# Minibinder swaps against a STAS/SEC14 domain-containing protein

The target was a STAS/SEC14 domain-containing protein from Parvularculaceae.

Target sequence: MPHETQWADHGIEWRYFGHVTADEARSADQAFYSDPRSDYARYQLIDLRDVTQLDFPESDQELSAAIDGAASYSVPWVRIGFIVPDDRFDKALELYIALISKTSWSAKTFTDPEAARRWCENDDESAMLKLRRRLALDA

Starting binder: SEEEEEEELEEAILEGFRALLEKTEKFGGLSFEEVMAVLEREDPEEYRRLRRILRAFERFRRRGRR

Co-folded model of the target and the binder:
């Protein structure tokens, strides 16, 4: 259950709180990808500062990374910023972040929400153009 | 059912991702895009198989856009 969803011009922001499960993360992914704005979104900003428990086992981290990895062939160089209160969620995000690092997308954790936003909204057109020229995916 | 179809698409996407990760390790850490370019030349049957899995993602995406 994402508590709040906020679309921006070139990205999406989620604010979670309380007890968050892998099913809720999967539902957010499906809702995002089913919205046409995901075709040109360049970042996902995921605010976990009010989360008390995050149940995100490795099998679900892998599935989330696989879905985003497949998306990376269509929309390269998306940045995913997790805003965390401290390092207690590192294990619940570790595999996802490692798997995403093998794609054109990037994922990082931040404790400073302004640093997360700046990193997510950064646009490196040169790298993005090079990847798009090398690889095109048909539906 | 729609729930069963969604799970089948997710499993297909996961299978494709695992196969690409395995190939990136075997090819000395090539990216997914680089692995697909190599397979297109060197193993077109495997390339076509992995292309079908990426098409499963497109169906997954389009199901919610009706």
């Amino acid at each position: 259950m994402p508590h709040e969803t906020q679309w921006a011009d070139h990205g999406i922001e989620w604010r979670y709180f309380g007890h968050v499960t892998a099913d809720e993360a999967r539902s957010a992914d499906q809702a995002f990808y089913s919205d046409p704005r995901s075709d040109y979104a360049r970042y996902q900003l995921i605010d976990l500062r009010d989360v008390t428990q995050l149940d995100f086992p490795e099998s679900d981290q892998e599935l989330s990374a696989a879905i985003d990895g497949a998306a990376s062939y269509s929309v390269p160089w998306v940045r995913i910023g997790f805003i965390v209160p401290d390092d207690r969620f590192d294990k619940a995000l570790e595999l996802y972040i490692a798997l995403i690092s093998k794609t054109s997308w990037s994922a990082k954790t931040f404790t400073d929400p302004e640093a997360a936003r700046r990193w997510c909204e950064n646009d490196d057109e040169s790298a993005m153009l090079k990847l798009r020229r090398r690889l095109a995916l048909d539906a | 059912s729609e729930e069963e179809e969604e799970e089948e698409l997710e499993e297909a996407i996961l299978e494709g991702f695992r196969a690409l990760l395995e190939k990136t390790e075997k090819f000395g850490g090539l990216s997914f895009e680089e692995v697909m370019a190599v397979l297109e030349r060197e193993d077109p049957e495997e390339y076509r198989r992995l292309r079908r899995i990426l098409r499963a993602f497109e169906r997954f995406r389009r199901r919610g856009r009706r």

Every complex described here was modelled, and every binding outcome is a prediction rather than a measurement.

## Mutant 1: F17Y

In helix 1 of the starting binder, which served as the first reference, Phe17 lay against target Ala65, Ala66 and Leu99. Swapped to tyrosine, the binder was predicted to underperform the reference.

Tyr17 kept those contacts and hydrogen-bonded to the backbone of target Leu99, while binder Glu33 gained a salt bridge to target Arg134. Burying a hydroxyl in this nonpolar patch may have cost more than the new bonds repaid.

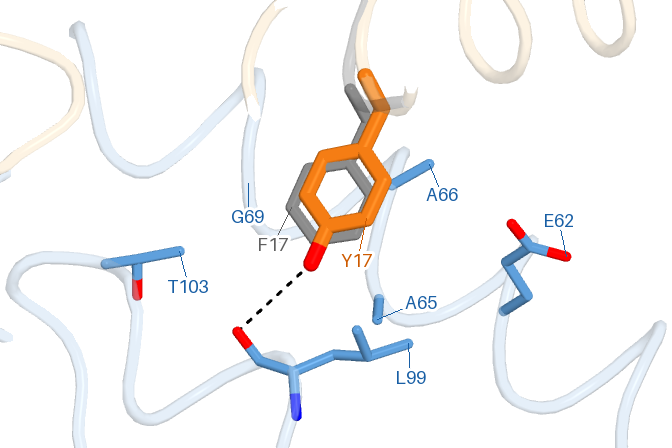
F17Y near target Ala65, Ala66 and Leu99, with the old side chain gray, the new one orange and target residues blue. Each close-up shows one of several predicted models, with close polar atoms joined by dashes; only those that persist from model to model count as bonds in the text.

## Mutant 2: F17I

Binder Phe17, with its ring on target Ala65, Ala66 and Leu99, became isoleucine. In silico, this looked like a large downgrade.

The binder had no reliable placement, so its contacts could not be read. A shorter, branched side chain probably could not cover the surface that the flat ring had.

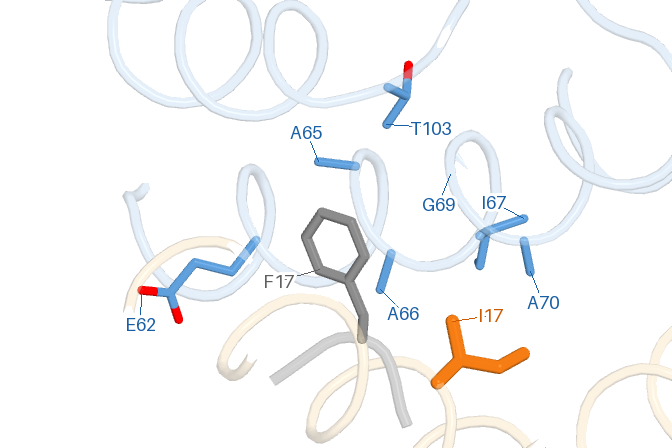
F17I near target Ala65, Ala66 and Ala70.

## Mutant 3: F17I and G64E

The isoleucine swap at binder Phe17 was paired with glutamate at Gly64, a helix 3 residue that only grazed target Ser34. The pair made the binder far less sticky in the model.

Again the complex was too uncertain to interpret. F17I alone had done similar damage, so little could be learned about G64E.

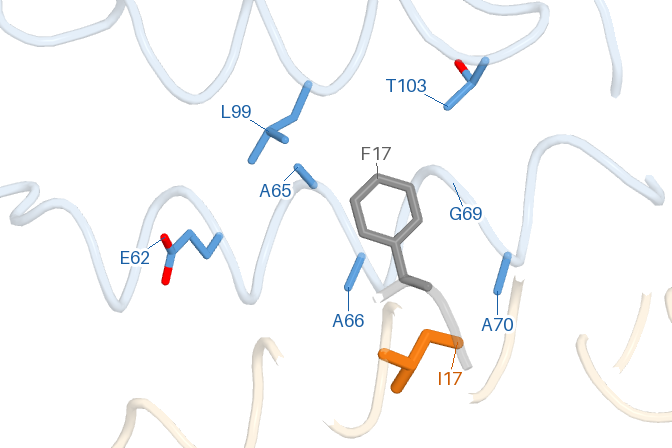
F17I near target Ala65, Ala66 and Leu99.

## Mutant 4: F60W

Binder Phe60, in helix 3, rested on target Gln30 and Ile67. Tryptophan there gave a better predicted binder, which became the reference.

Trp60 kept both partners, reached target Asp29 and Tyr33, and formed a backbone hydrogen bond with target Gln30. Binder Arg61 also gained a hydrogen bond to target Ser38. The larger indole likely filled space that the phenyl ring had left open.

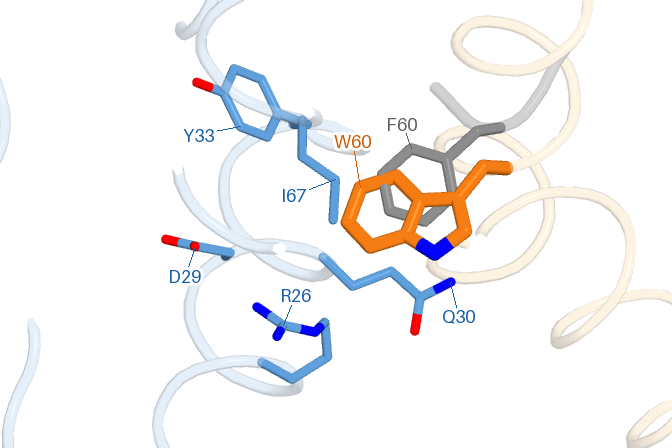
F60W among target Asp29, Gln30, Tyr33 and Ile67.

## Mutant 5: E33F

Binder Glu33, in helix 2, only brushed target Ser72 and Tyr73. With phenylalanine in its place, the binder was expected to bind as before, and the reference stood.

Phe33 leaned on target Arg134 instead. That contact was perhaps too exposed to add much.

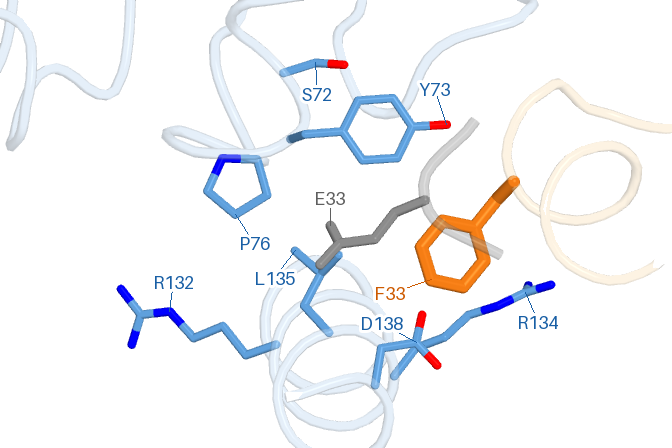
E33F near target Ser72, Tyr73 and Arg134.

## Mutant 6: R41H and L54K

Binder Arg41, in helix 2, had no lasting target contact, while Leu54, in helix 3, sat against target Tyr73. With histidine and lysine at these respective positions, predicted performance matched the reference, and neither swap was kept.

His41 also made no stable contact, and Lys54 just skimmed target Tyr73 and Ser74. Lysine's long hydrocarbon stem may have partly stood in for leucine.

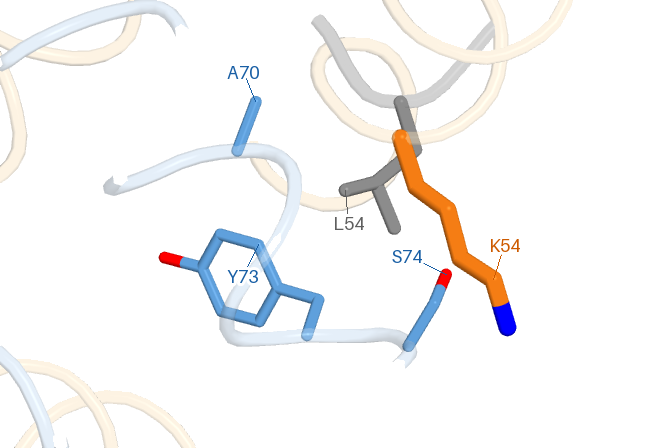
L54K near target Ala70, Tyr73 and Ser74.

## Mutant 7: F17L

Leucine replaced binder Phe17 over target Ala65, Ala66 and Leu99. Checked computationally, the swap looked like a severe downgrade.

No trustworthy binding arrangement emerged. Together with the isoleucine and tyrosine results, this suggested that hydrophobicity was not enough and that the site favored a flat aromatic ring without a polar tip.

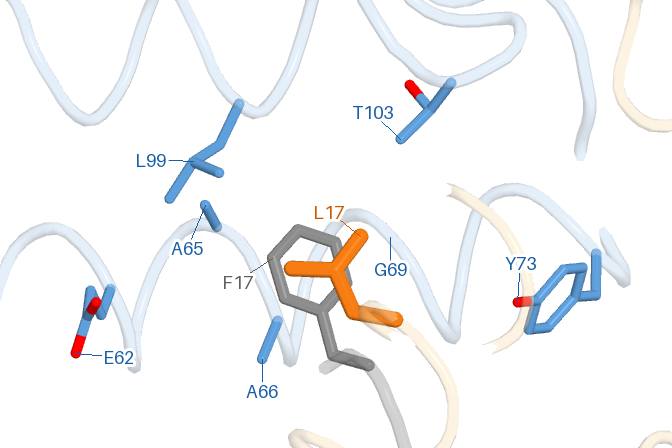
F17L near target Ala65, Ala66 and Leu99.

## Mutant 8: F32T and E33R

In binder helix 2, Phe32 contacted target Gly69 and Thr103, and Glu33 lightly touched target Ser72 and Tyr73. Threonine at 32 and arginine at 33 made the modelled binder far stickier, and this mutant became the reference.

Thr32 formed a backbone-to-backbone hydrogen bond with target Lys102. Arg33 hydrogen-bonded to the backbone of target Ser72 and Tyr73 and lay along target Tyr73 and Pro76. Binder Phe17 and Ser31 also reached target Thr103, and binder Trp60 reached target Arg26.

The smaller threonine may have let the backbones approach, while arginine offered a long arm with donors suited to carbonyl oxygens. Neither swap was tested alone, so the credit belonged to the pair.

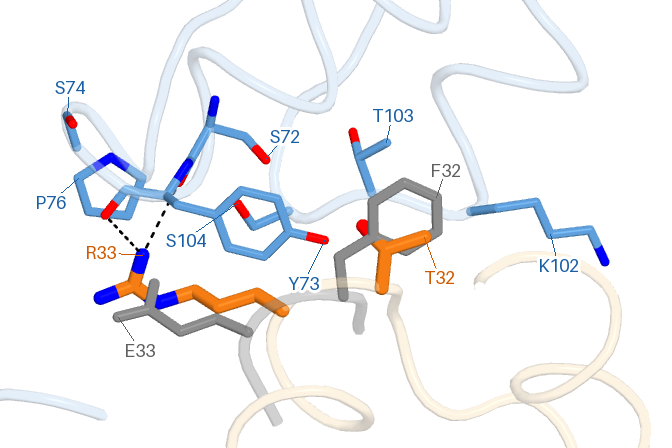
F32T and E33R near target Ser72, Tyr73, Pro76, Lys102 and Thr103.

## Mutant 9: L54A

Binder Leu54, which in this reference covered target Ala70 and Tyr73, was cut back to alanine. The prediction was a worse binder, and leucine stayed.

Ala54 held no persistent target contact. Since lysine had been tolerated alongside R41H, this position seemed to need side-chain length more than leucine specifically.

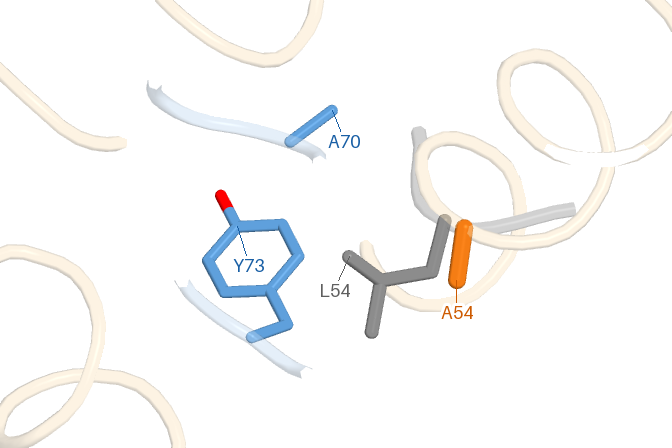
L54A near target Ala70 and Tyr73.

## Mutant 10: L20E and L30I

Binder Leu20, in helix 1, lacked a stable target contact, and Leu30, in the following loop, grazed target Lys102. They became glutamate and isoleucine, respectively. The mutant was predicted to bind less readily and was dropped.

The binder shifted, leaving both new residues faintly touching target Tyr73. Binder Lys26 hydrogen-bonded to the backbone of target Ser101, and binder Phe27 met target Gly69 and Tyr73. However, binder Phe17 and Ser31 lost target Thr103, and binder Thr32 lost its backbone bond to target Lys102. Either swap might have disturbed the binder's own packing and so unseated this region.

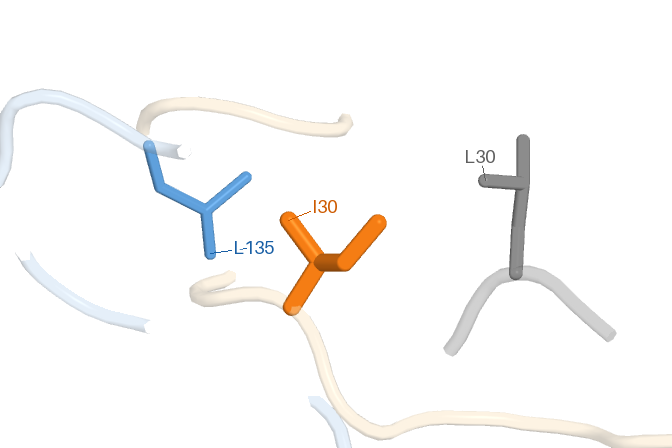
L30I with target Leu135, the old binder overlaid on the new pose.

## Mutant 11: E6T

Binder Glu6, early in helix 1, made only slight contact with target Gln30. With threonine there, the mutant performed like the reference in the model and was not kept.

Thr6 had no regular partner. Binder Gly64 gained a backbone hydrogen bond to target Ser34, while binder Trp60 lost target Arg26. Position 6 appeared too peripheral to matter much.

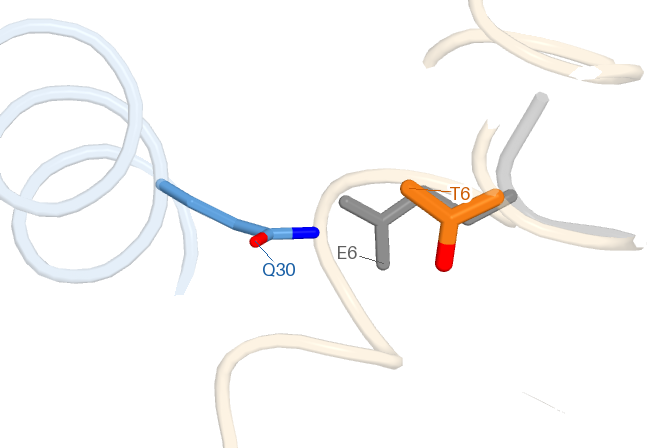
E6T near target Gln30.

## Mutant 12: R65S

Binder Arg65, at the end of helix 3, lay against target Ser34 and hydrogen-bonded to its backbone. Serine there looked like a wash in silico, and arginine was retained.

Ser65 hardly reached target Ser34. The lost bond probably counted for little at an exposed helix end, where water competes for the same groups.

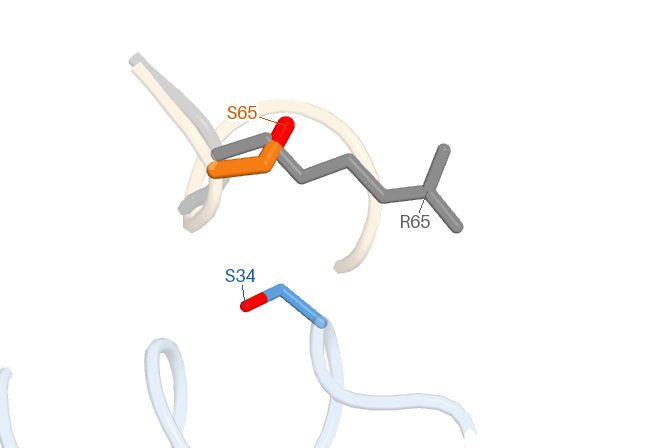
R65S near target Ser34.

## Mutant 13: S31N

Binder Ser31, in the loop before helix 2, rested on target Thr103. Asparagine rendered the binder stickier by prediction, and the mutant became the reference.

Asn31 contacted both target Thr103 and Ser104, and binder Arg33 now touched target Ser104 too. The longer polar side chain likely fitted this hydroxyl-bearing loop more closely, although no new hydrogen bond appeared.

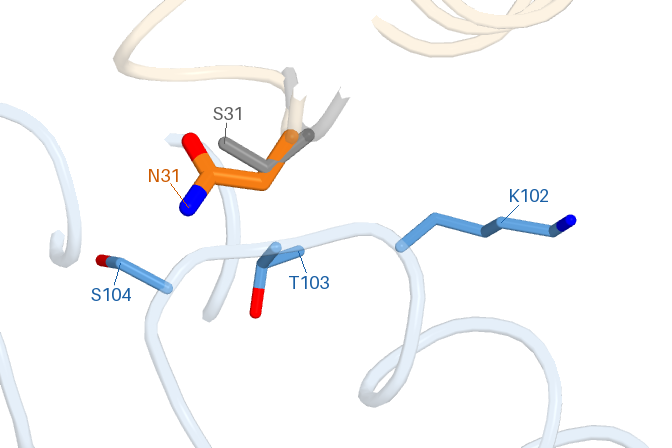
S31N near target Lys102, Thr103 and Ser104.

## Mutant 14: E6T

Binder Glu6, still just brushing target Gln30, was swapped to threonine in the new reference. The result was no predicted change in binding, so glutamate stayed.

Thr6 brushed target Gln30 in much the same way, consistent with a position at the rim of the interface.

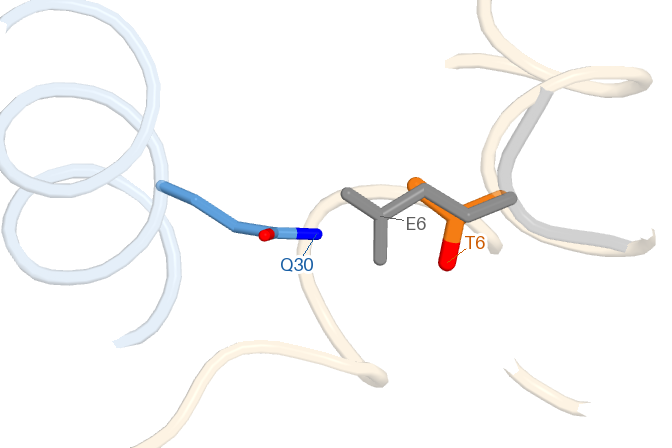
E6T beside target Gln30.

## Mutant 15: E6T and E22R

The threonine swap at binder Glu6, near target Gln30, was combined with arginine at Glu22, a helix 1 residue with no consistent target partner. The binder was expected to bind as before, and the reference was unchanged.

Thr6 still grazed target Gln30, and Arg22 found no partner. Binder Glu58 gained a hydrogen bond to target Ser74, and binder Arg65 bonded to the backbone of target Tyr33 and Asp35. Binder Trp60 lost target Tyr33, Ile67 and its backbone bond to target Gln30. These distant changes may have cancelled, but the swaps did not obviously explain them.

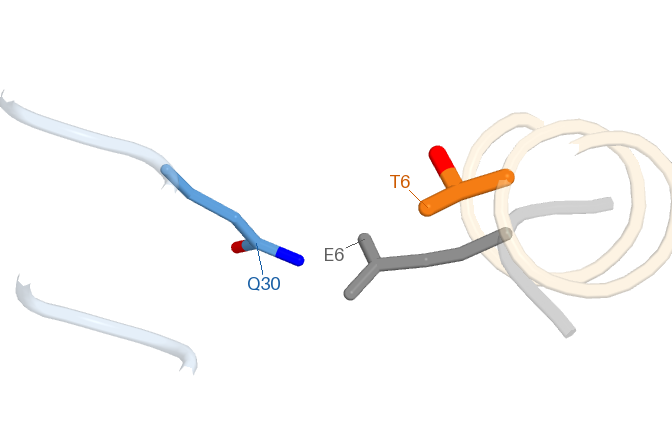
E6T next to target Gln30.

## Mutant 16: E58K

Binder Glu58, in helix 3, had no dependable target contact in the reference. With its charge reversed by lysine, the binder was predicted to perform about the same, and the swap was not kept.

Lys58 was equally unengaged, which suggested that the position faced mostly solvent.

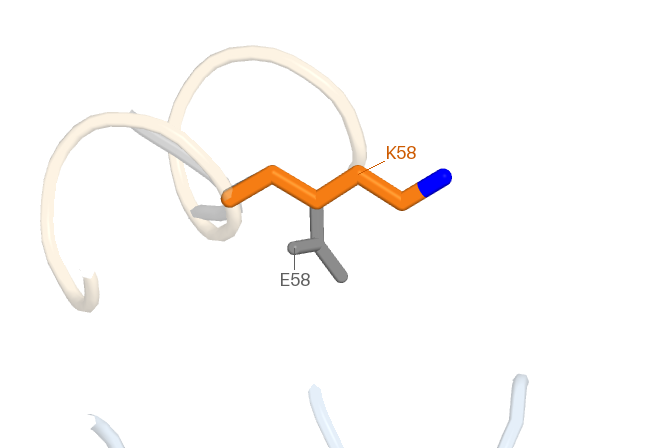
E58K, with no target residue close enough to be drawn.

## The final design

Mutant 13 was the best overall, carrying S31N, F32T, E33R and F60W. It was predicted to bind far better than the starting design, with a confidently modelled interface.

Final binder: SEEEEEEELEEAILEGFRALLEKTEKFGGLNTREVMAVLEREDPEEYRRLRRILRAFERWRRRGRR

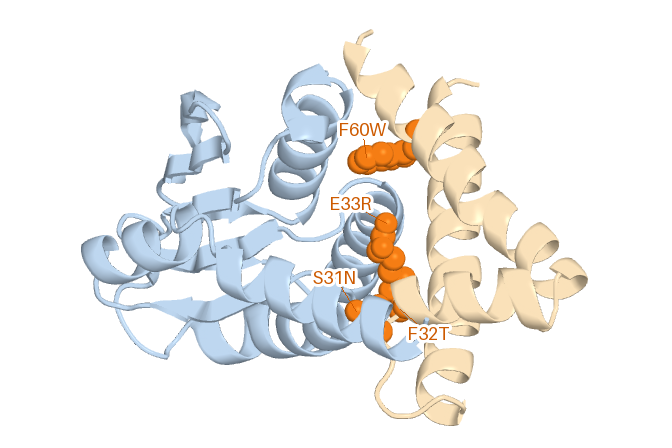
The final complex, with the target pale blue, the binder pale orange and side chains that differ from the start shown as orange spheres.

## What this target wanted from a binder

The predictions favored a hydrophobic center. Binder position 17 needed phenylalanine over target Ala65, Ala66, Leu99 and Thr103. Position 60 preferred tryptophan against target Gln30, Tyr33 and Ile67, and position 54 needed enough length to reach target Tyr73. Binder Ile13, Leu14 and Phe57 added nonpolar packing, while binder Arg18 and Arg61 formed salt bridges to target Glu62 and Asp39, respectively, though none of these was varied.

Beside that center, the models favored a polar stretch on the binder: Asn31 against target Thr103 and Ser104, with the pairing of a small Thr32 near the backbone of target Lys102 and a long Arg33 bonding to the backbone of target Ser72 and Tyr73.

The swaps tried at binder positions 6, 22, 41, 58 and 65 made little predicted difference. The predictions argued against isoleucine, leucine or tyrosine at 17, alanine at 54, and the combination of L20E with L30I.